# Reading a minibinder's interface with A-type ATP synthase subunit D

One glutamate stood out on this target, a negative charge amid a run of isoleucines and leucines. It belonged to a mostly helical site on subunit D of the A-type ATP synthase from Sulfolobus acidocaldarius, and facing it was an 89-residue minibinder. Every structure and binding outcome here was a computational estimate, and nothing was measured.

The target sequence: MSSRKVLPTKINLINLRRQIRLIRTIKRLLENKREVLLLYLRQYADEYEKVYNEVSKVLSDVYSTYLQGVASEGLSTIQTYADSIPSSLNVNTSIKVLFGVKIPVVDLDESTIQQQPFGNLEISPYILKSREQMSYAFKKILTLIEIESSIRALSGELRKTQRLINAIDTSILPFYQSSSKYIKSVLDDRTREEFTRLKMVRKLLQRRR

The starting binder: MSHILPSISVDEFEALFDAIAAMKRTLIQQQMKIVQVGLEHPDLDKAFIPFFDYAIAIIKVLARSLGEEDKVKDFVEWYERAKAEELSN

Predicted structure:
């Protein structure tokens, strides 16, 4: 049924005005949700930049820290230590649901990380530091990926919320307002016609002298 | 005056994700450079294999996050061949 065929009754006008108030309340709730999503999005974007800068600095320093270890221990000692370390690094992936969105979670397989060097082999503090820096950097890169996933989820929800607000403003609310205005106009015309008839009857009664 | 909160547009989202992608690509390029430079010093190649393995893991994870695994595939295969050659000497 076309929206233009709503019967022009006072009850229907009242119902349309109630719907308009409800629609405005829903819009306010969506606007509040938008502001909360914007706040979280900015917080996650700031956290991403903070973690990125931290990782970038650690990674830029780790190579020089390793070379200091080579200089202090000699190549032969480092080669023996390198041979004792597993040659592969395993990364596990899983899925976490956040805000109804599947987010990949990437974890380092800790079982493939050798926790102790061979026997009681003494290792330069520079080599130990460089390994800790590299492990730390890798864990932080996994954190970056998780933060980015959260940013993407929040951005998607924000776009959906904004689309709903725009639909209310451009289509839904104007339609209800136009329908309400039309019915009011018809009802006002009926009232005006009744006044005109009453005025004519009253004028005819007054002509009798 | 506190920060004014403008409407978020499609262009602002694209700029945000473009910045994130650029940051990830910068880290990938940094790690590729470290591996390339390190393998130019044959007396030190075996000593740096643990670092190179970490660097390659970083490259792989970031490339997967970007959906660009194909773009780093040739580099990773080159590294694995170079690593196998160094270990056989």
């Amino acid at each position: 049924m076309s929206s233009r065929k709503v019967l022009p009754t006072k009850i229907n006008l009242i119902n349309l005005r109630r719907q308009i108030r409800l629609i405005r309340t829903i819009k306010r709730l969506l606007e509040n949700k938008r502001e909360v999503l914007l706040l979280y999005l900015r917080q996650y974007a700031d956290e991403y930049e903070k973690v990125y800068n931290e990782v970038s600095k650690v990674l830029s320093d780790v190579y020089s820290t390793y070379l200091q270890g080579v200089a202090s221990e000699g190549l032969s000692t480092i080669q023996t230590y390198a041979d004792s370390i597993p040659s592969s690094l395993n990364v596990n992936t899983s899925i976490k649901v956040l805000f109804g969105v599947k987010i990949p979670v990437v974890d380092l397989d800790e079982s493939t990380i050798q926790q102790q060097p061979f026997g009681n082999l003494e290792i330069s503090p520079y080599i130990l530091k460089s390994r800790e820096q590299m492990s730390y950097a890798f864990k932080k890169i996994l954190t970056l990926i998780e933060i980015e996933s959260s940013i993407r989820a929040l951005s998607g929800e924000l776009r959906k919320t904004q689309r709903l607000i725009n639909a209310i403003d451009t289509s839904i609310l104007p339609f209800y307002q136009s329908s309400s205005k039309y019915i009011k106009s018809v009802l006002d015309d009926r009232t005006r016609e009744e006044f005109t008839r009453l005025k004519m009857v009253r004028k005819l009664l007054q002509r009798r002298r | 005056m506190s920060h004014i909160l403008p409407s978020i547009s499609v262009d602002e989202f694209e700029a945000l994700f473009d910045a994130i992608a650029a940051m990830k690509r910068t880290l990938i390029q940094q790690q590729m450079k470290i591996v390339q430079v390190g393998l130019e010093h044959p007396d030190l190649d075996k000593a740096f294999i643990p670092f190179f393995d970490y660097a390659i893991a970083i490259i792989k994870v970031l490339a997967r996050s970007l959906g660009e695994e194909d773009k780093v595939k040739d580099f990773v295969e080159w590294y694995e061949r170079a690593k196998a050659e160094e270990l056989s000497n």

## The first helix and target L158

We began with F13L in the binder's first helix, and the mutant ranked better. Leucine lay against target S155, L158 and R159, just as phenylalanine had. The smaller aliphatic side chain may have fitted more easily, though the unchanged partners offered no clear explanation. F13L was carried forward.

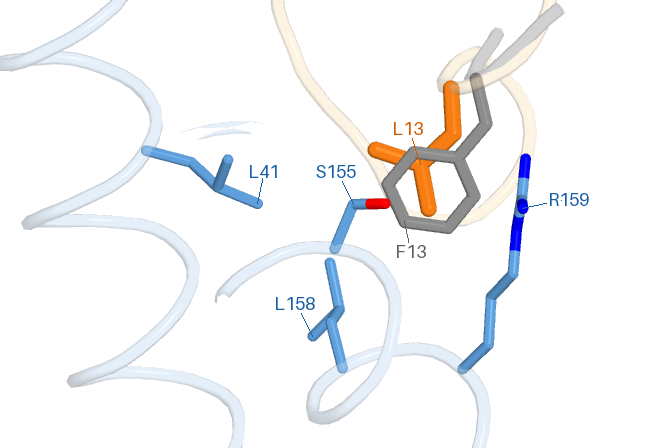
F13L beside target L41, S155, L158 and R159, with the old side chain gray, the new one orange and target residues blue. Dashes in these pictures mark polar contacts in a single prediction; the text follows the consensus of the predictions, so the two can differ.

## The second helix and target Y66

H41N, F48N and F51S together left the ranking about level with the best design so far. Binder N48 traded contact with target L67 for a hydrogen bond to target Y66. Binder S51 gave up phenylalanine's packing against target Y66 and S130, and position 41 had no steady partner either way. Both rings therefore seemed dispensable, but this mutant was not kept.

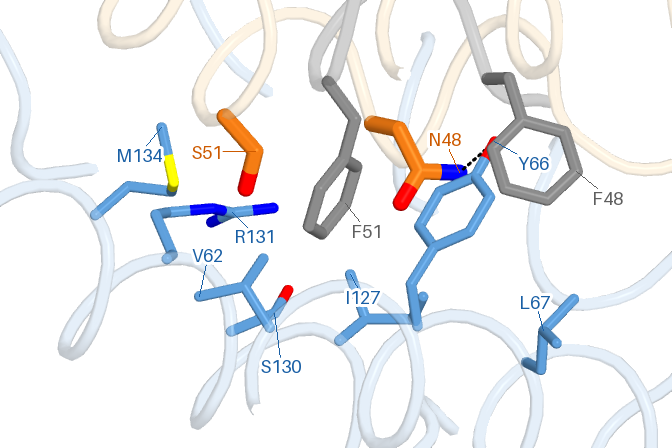
F48N and F51S near target Y66, L67, S130 and M134.

With V10D, K33D, V37L and F48N, predicted affinity fell sharply, and no reliable pose emerged. Binder V10 had rested on target L158 and Q162, and F48 on target Y66 and L67, while K33 and V37 lacked steady partners. A carboxylate beside the target's leucine could have been costly, but no single substitution could be blamed.

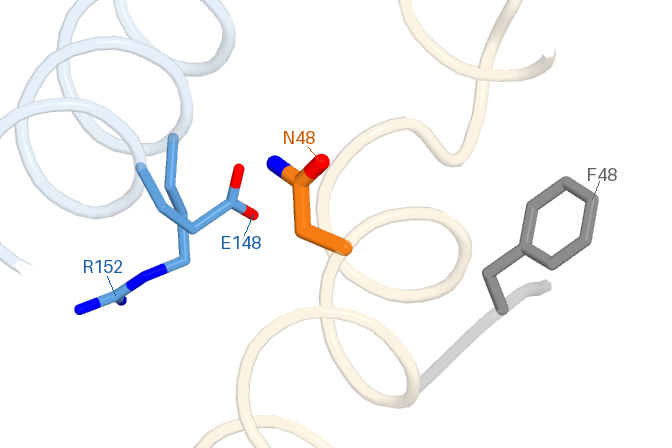
F48N with target E148 and R152, the old binder laid onto the new pose.

The mutant carrying L27V, P50W, F51M and S65R ranked far worse and could not be placed with confidence. Binder L27 had touched target Y52 and V55, P50 had met target A82, and S65 had hydrogen-bonded to our glutamate, target E148. Tryptophan and arginine may have been too bulky for those spots, or valine too short.

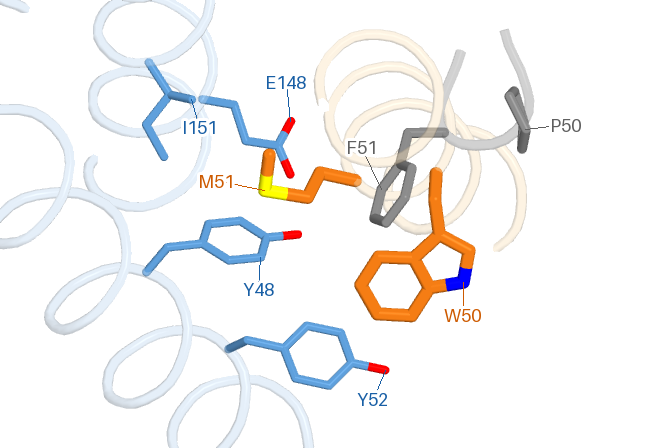
F51M and P50W with target Y48, Y52, E148 and I151, the old binder laid onto the new pose.

Next, E14D joined F48N and F51S, and the mutant came out slightly ahead in the prediction. The shorter acid kept its salt bridge to target R159, binder N48 stayed against target Y66, and S51 only grazed the surface. Comparison with the earlier triple hinted that aspartate helped, though the contacts did not show why. All three substitutions were carried forward.

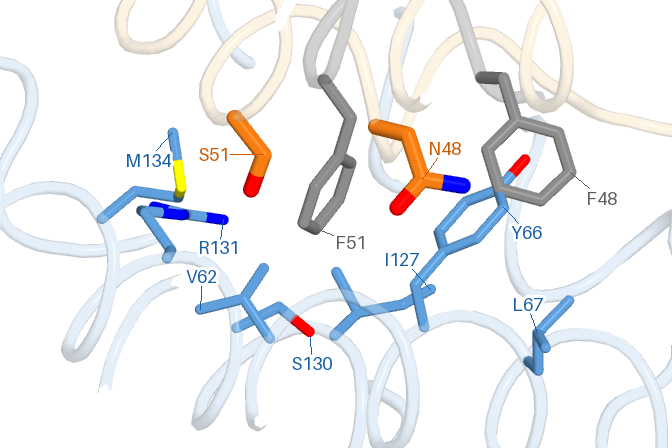
F51S and F48N among target Y66, L67, S130, R131 and M134.

## The N-terminal end and the patch around target F138

V10W had a slightly negative predicted effect. Tryptophan kept valine's contacts with target L158 and Q162 and exchanged target R34 for R159. Meanwhile the binder's tail rearranged, with I4 leaving target E49 and Y52. Perhaps the large ring disturbed the neighboring loop, and valine stayed.

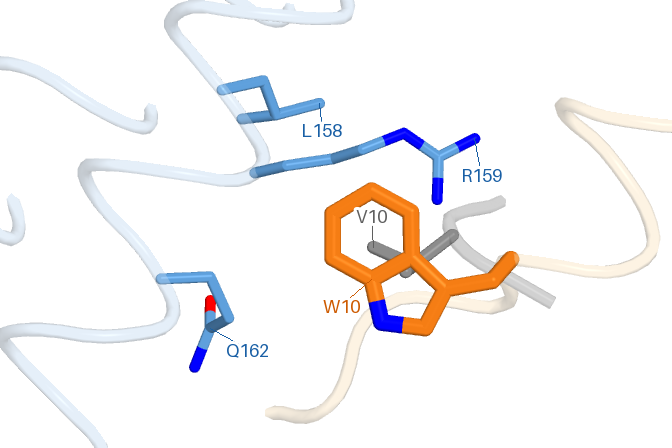
V10W with target L158, R159 and Q162, the old binder laid onto the new pose.

I4K, L13F, D43E and Y54Q made no appreciable difference to the ranking. Binder Y54 had spanned target I113, M134, S135 and F138, whereas glutamine retained only F138. In a shifted pose, binder F13 added target L41, E43 hydrogen-bonded to the backbone of target L75, and K4 kept a backbone bond to target E49. Gains may have offset losses, and none of the four was kept.

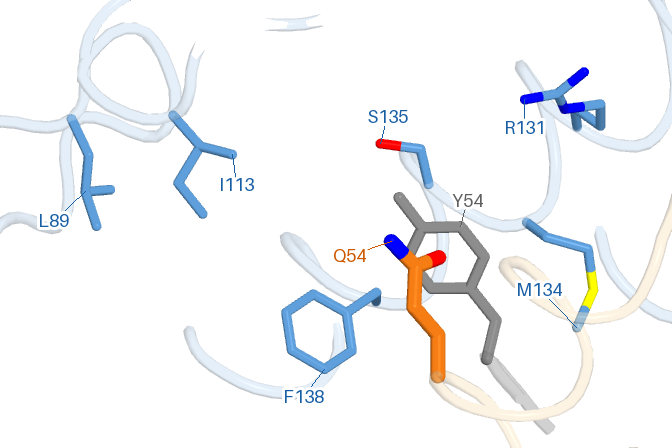
Y54Q facing target I113, M134, S135 and F138.

## The connecting loop and its approach

For K33D alone, predicted affinity held steady. The lysine had merely brushed target Y63, and aspartate found no lasting partner, so reversing this peripheral charge apparently mattered little. The best design so far stood.

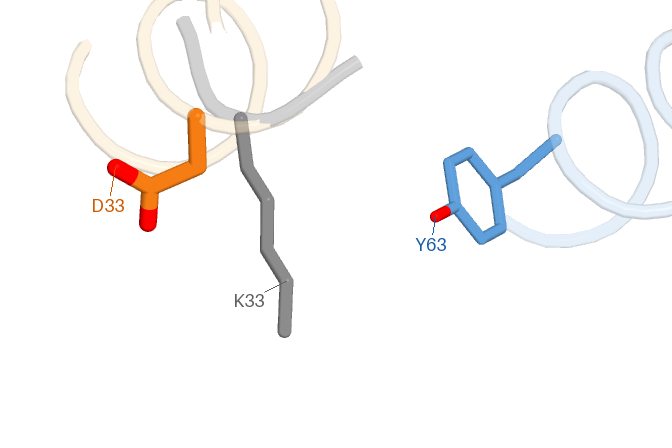
K33D near target Y63.

H41N ranked about the same and was set aside. Histidine had made no steady contact, while asparagine hydrogen-bonded to target Y66. Such a bond competes with water, which may explain why it earned nothing here.

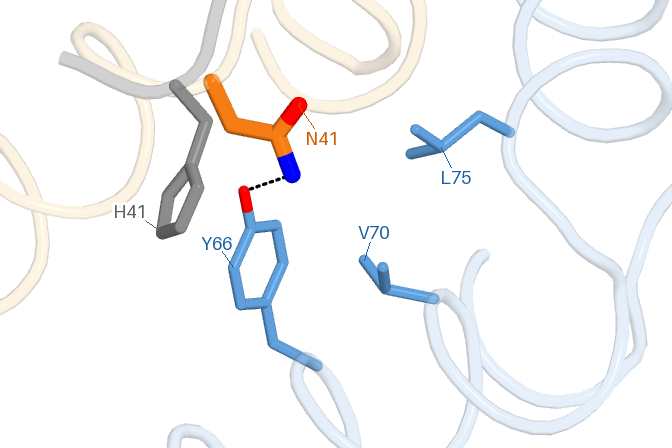
H41N with target Y66, V70 and L75, the old binder laid onto the new pose.

The predicted effect of D45N was neutral. Aspartate had leaned on target I78, and asparagine let go, while binder N48 and the backbone of L44 gained hydrogen bonds to target Y66. The loop seemed able to trade contacts at little cost, and aspartate remained.

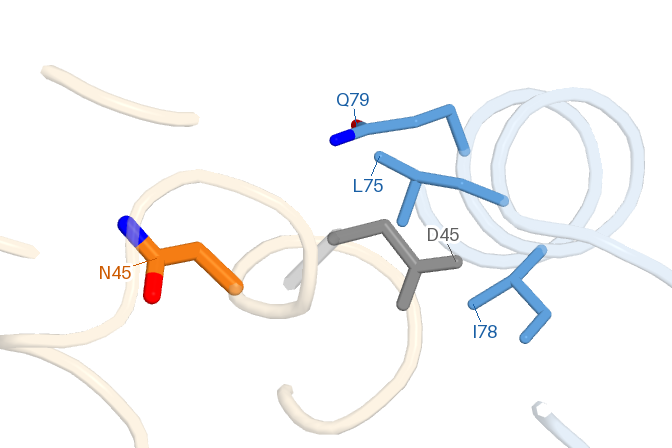
D45N beside target L75, I78 and Q79.

## The binding face of the first helix

I8W, L13A and K24W came out far behind in the prediction, without a trustworthy pose. Binder I8 had nestled against target L41, R42 and A45, L13 had covered target L158, and K24 had formed a salt bridge with target E148. Losing that charge pair, shrinking the leucine or crowding the loop could each have contributed.

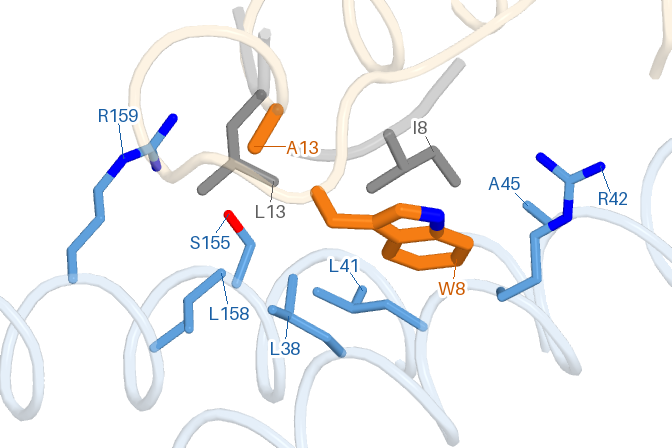
I8W and L13A with target L41, R42, A45, S155, L158 and R159.

Predicted affinity fell with I4K, L13Q, M23W and A57V. The pose shifted, and binder position 4 left target E49 and Y52, bringing its new positive charge near target R42. Binder W23 lost a backbone hydrogen bond to target Y52. Although Q13 gained hydrogen bonds to target S155 and R159, and V57 added target L89, repulsion or the cost of burying a polar group may have outweighed them.

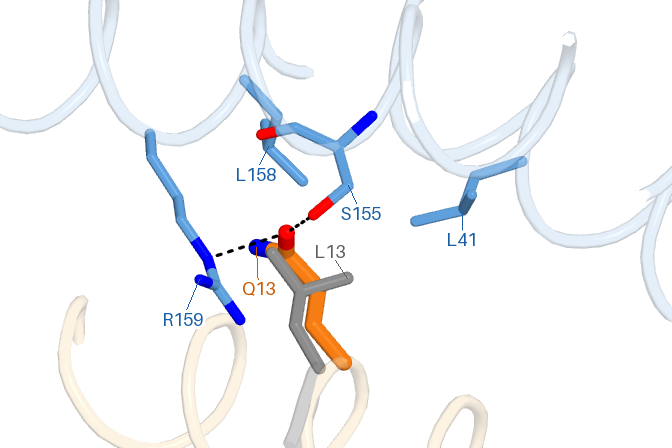
L13Q beside target L41, S155, L158 and R159.

F17D, K33F and A47V had a strongly negative predicted effect, leaving the binder's placement uncertain. Binder K33 and A47 had only skimmed the target, but F17 had lain across target I151, R152 and S155. Replacing that broad nonpolar surface with a small acid was the likeliest cause, although it was never tested alone.

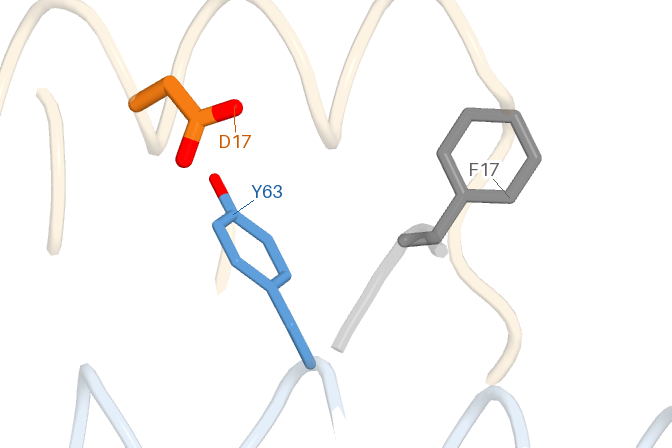
F17D with target Y63, the old binder laid onto the new pose.

Q30S came out even in the prediction and was not retained. Glutamine had scarcely reached target S56, and the shorter serine made no steady contact, so there was probably little to lose.

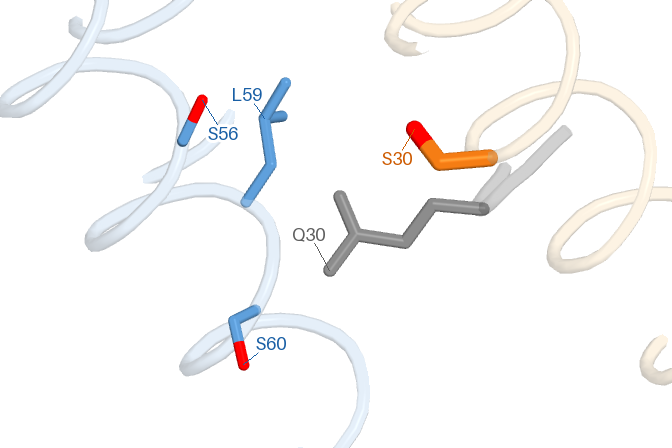
Q30S near target S56, L59 and S60.

## The N-terminal tail and target R42

With I8G, K33D, H41N and W78R, predicted affinity rose slightly, and all four were kept. Glycine surrendered isoleucine's packing on target L41, R42 and A45, while the other three positions had no steady partners afterward. The tail rearranged, with binder M1 settling on target A45 and making backbone hydrogen bonds to target D46 and E49. Glycine's flexibility may have allowed this, but its effect was not isolated, and the tail had also moved after distant substitutions.

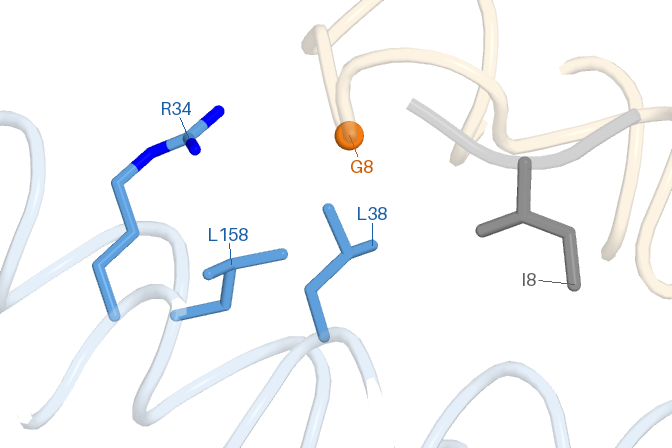
I8G with target R34, L38 and L158, the old binder laid onto the new pose.

## The whole interface

That mutant was the best overall and ranked far better than the start. It carried I8G, L13 and D14 from F13L and E14D, and K33D, H41N, F48N, F51S and W78R.

Its sequence: MSHILPSGSVDELDALFDAIAAMKRTLIQQQMDIVQVGLENPDLDKANIPSFDYAIAIIKVLARSLGEEDKVKDFVERYERAKAEELSN

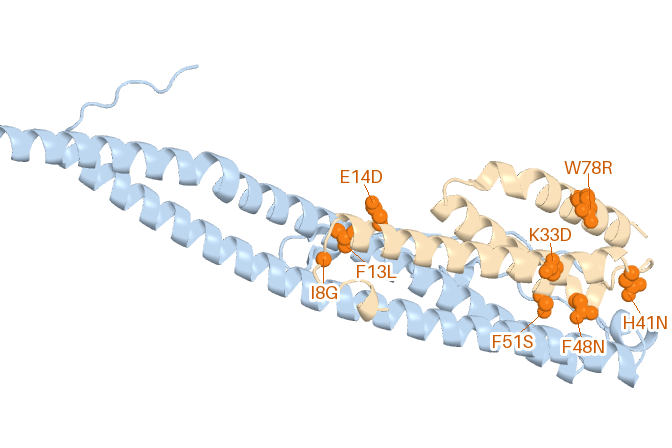
The final complex, with the target pale blue, the binder pale orange and side chains that differ from the start as orange spheres.

So what did this target want? The predictions favored two helices with nonpolar faces. On the first, binder L13, F17 and I20 covered the target from E148 to R159, while M23 and L27 met target Y52. On the second, aromatic Y54 and aliphatic A57, I58, V61 and L62 covered target F138, I141 and I145, though several of these binder positions were never varied.

Around that core, the favored designs offered target E148 a lysine at binder position 24 and a serine at 65, and target R159 an acid at 14. Small polar residues sufficed at binder positions 48 and 51, and positions 30, 33, 41 and 45 tolerated polar swaps. The predictions mildly discouraged tryptophan at 10. With the caution that these came in combinations, they argued most strongly against acids at 10 or 17, alanine at 13, and bulky replacements at 8, 24, 50 or 65.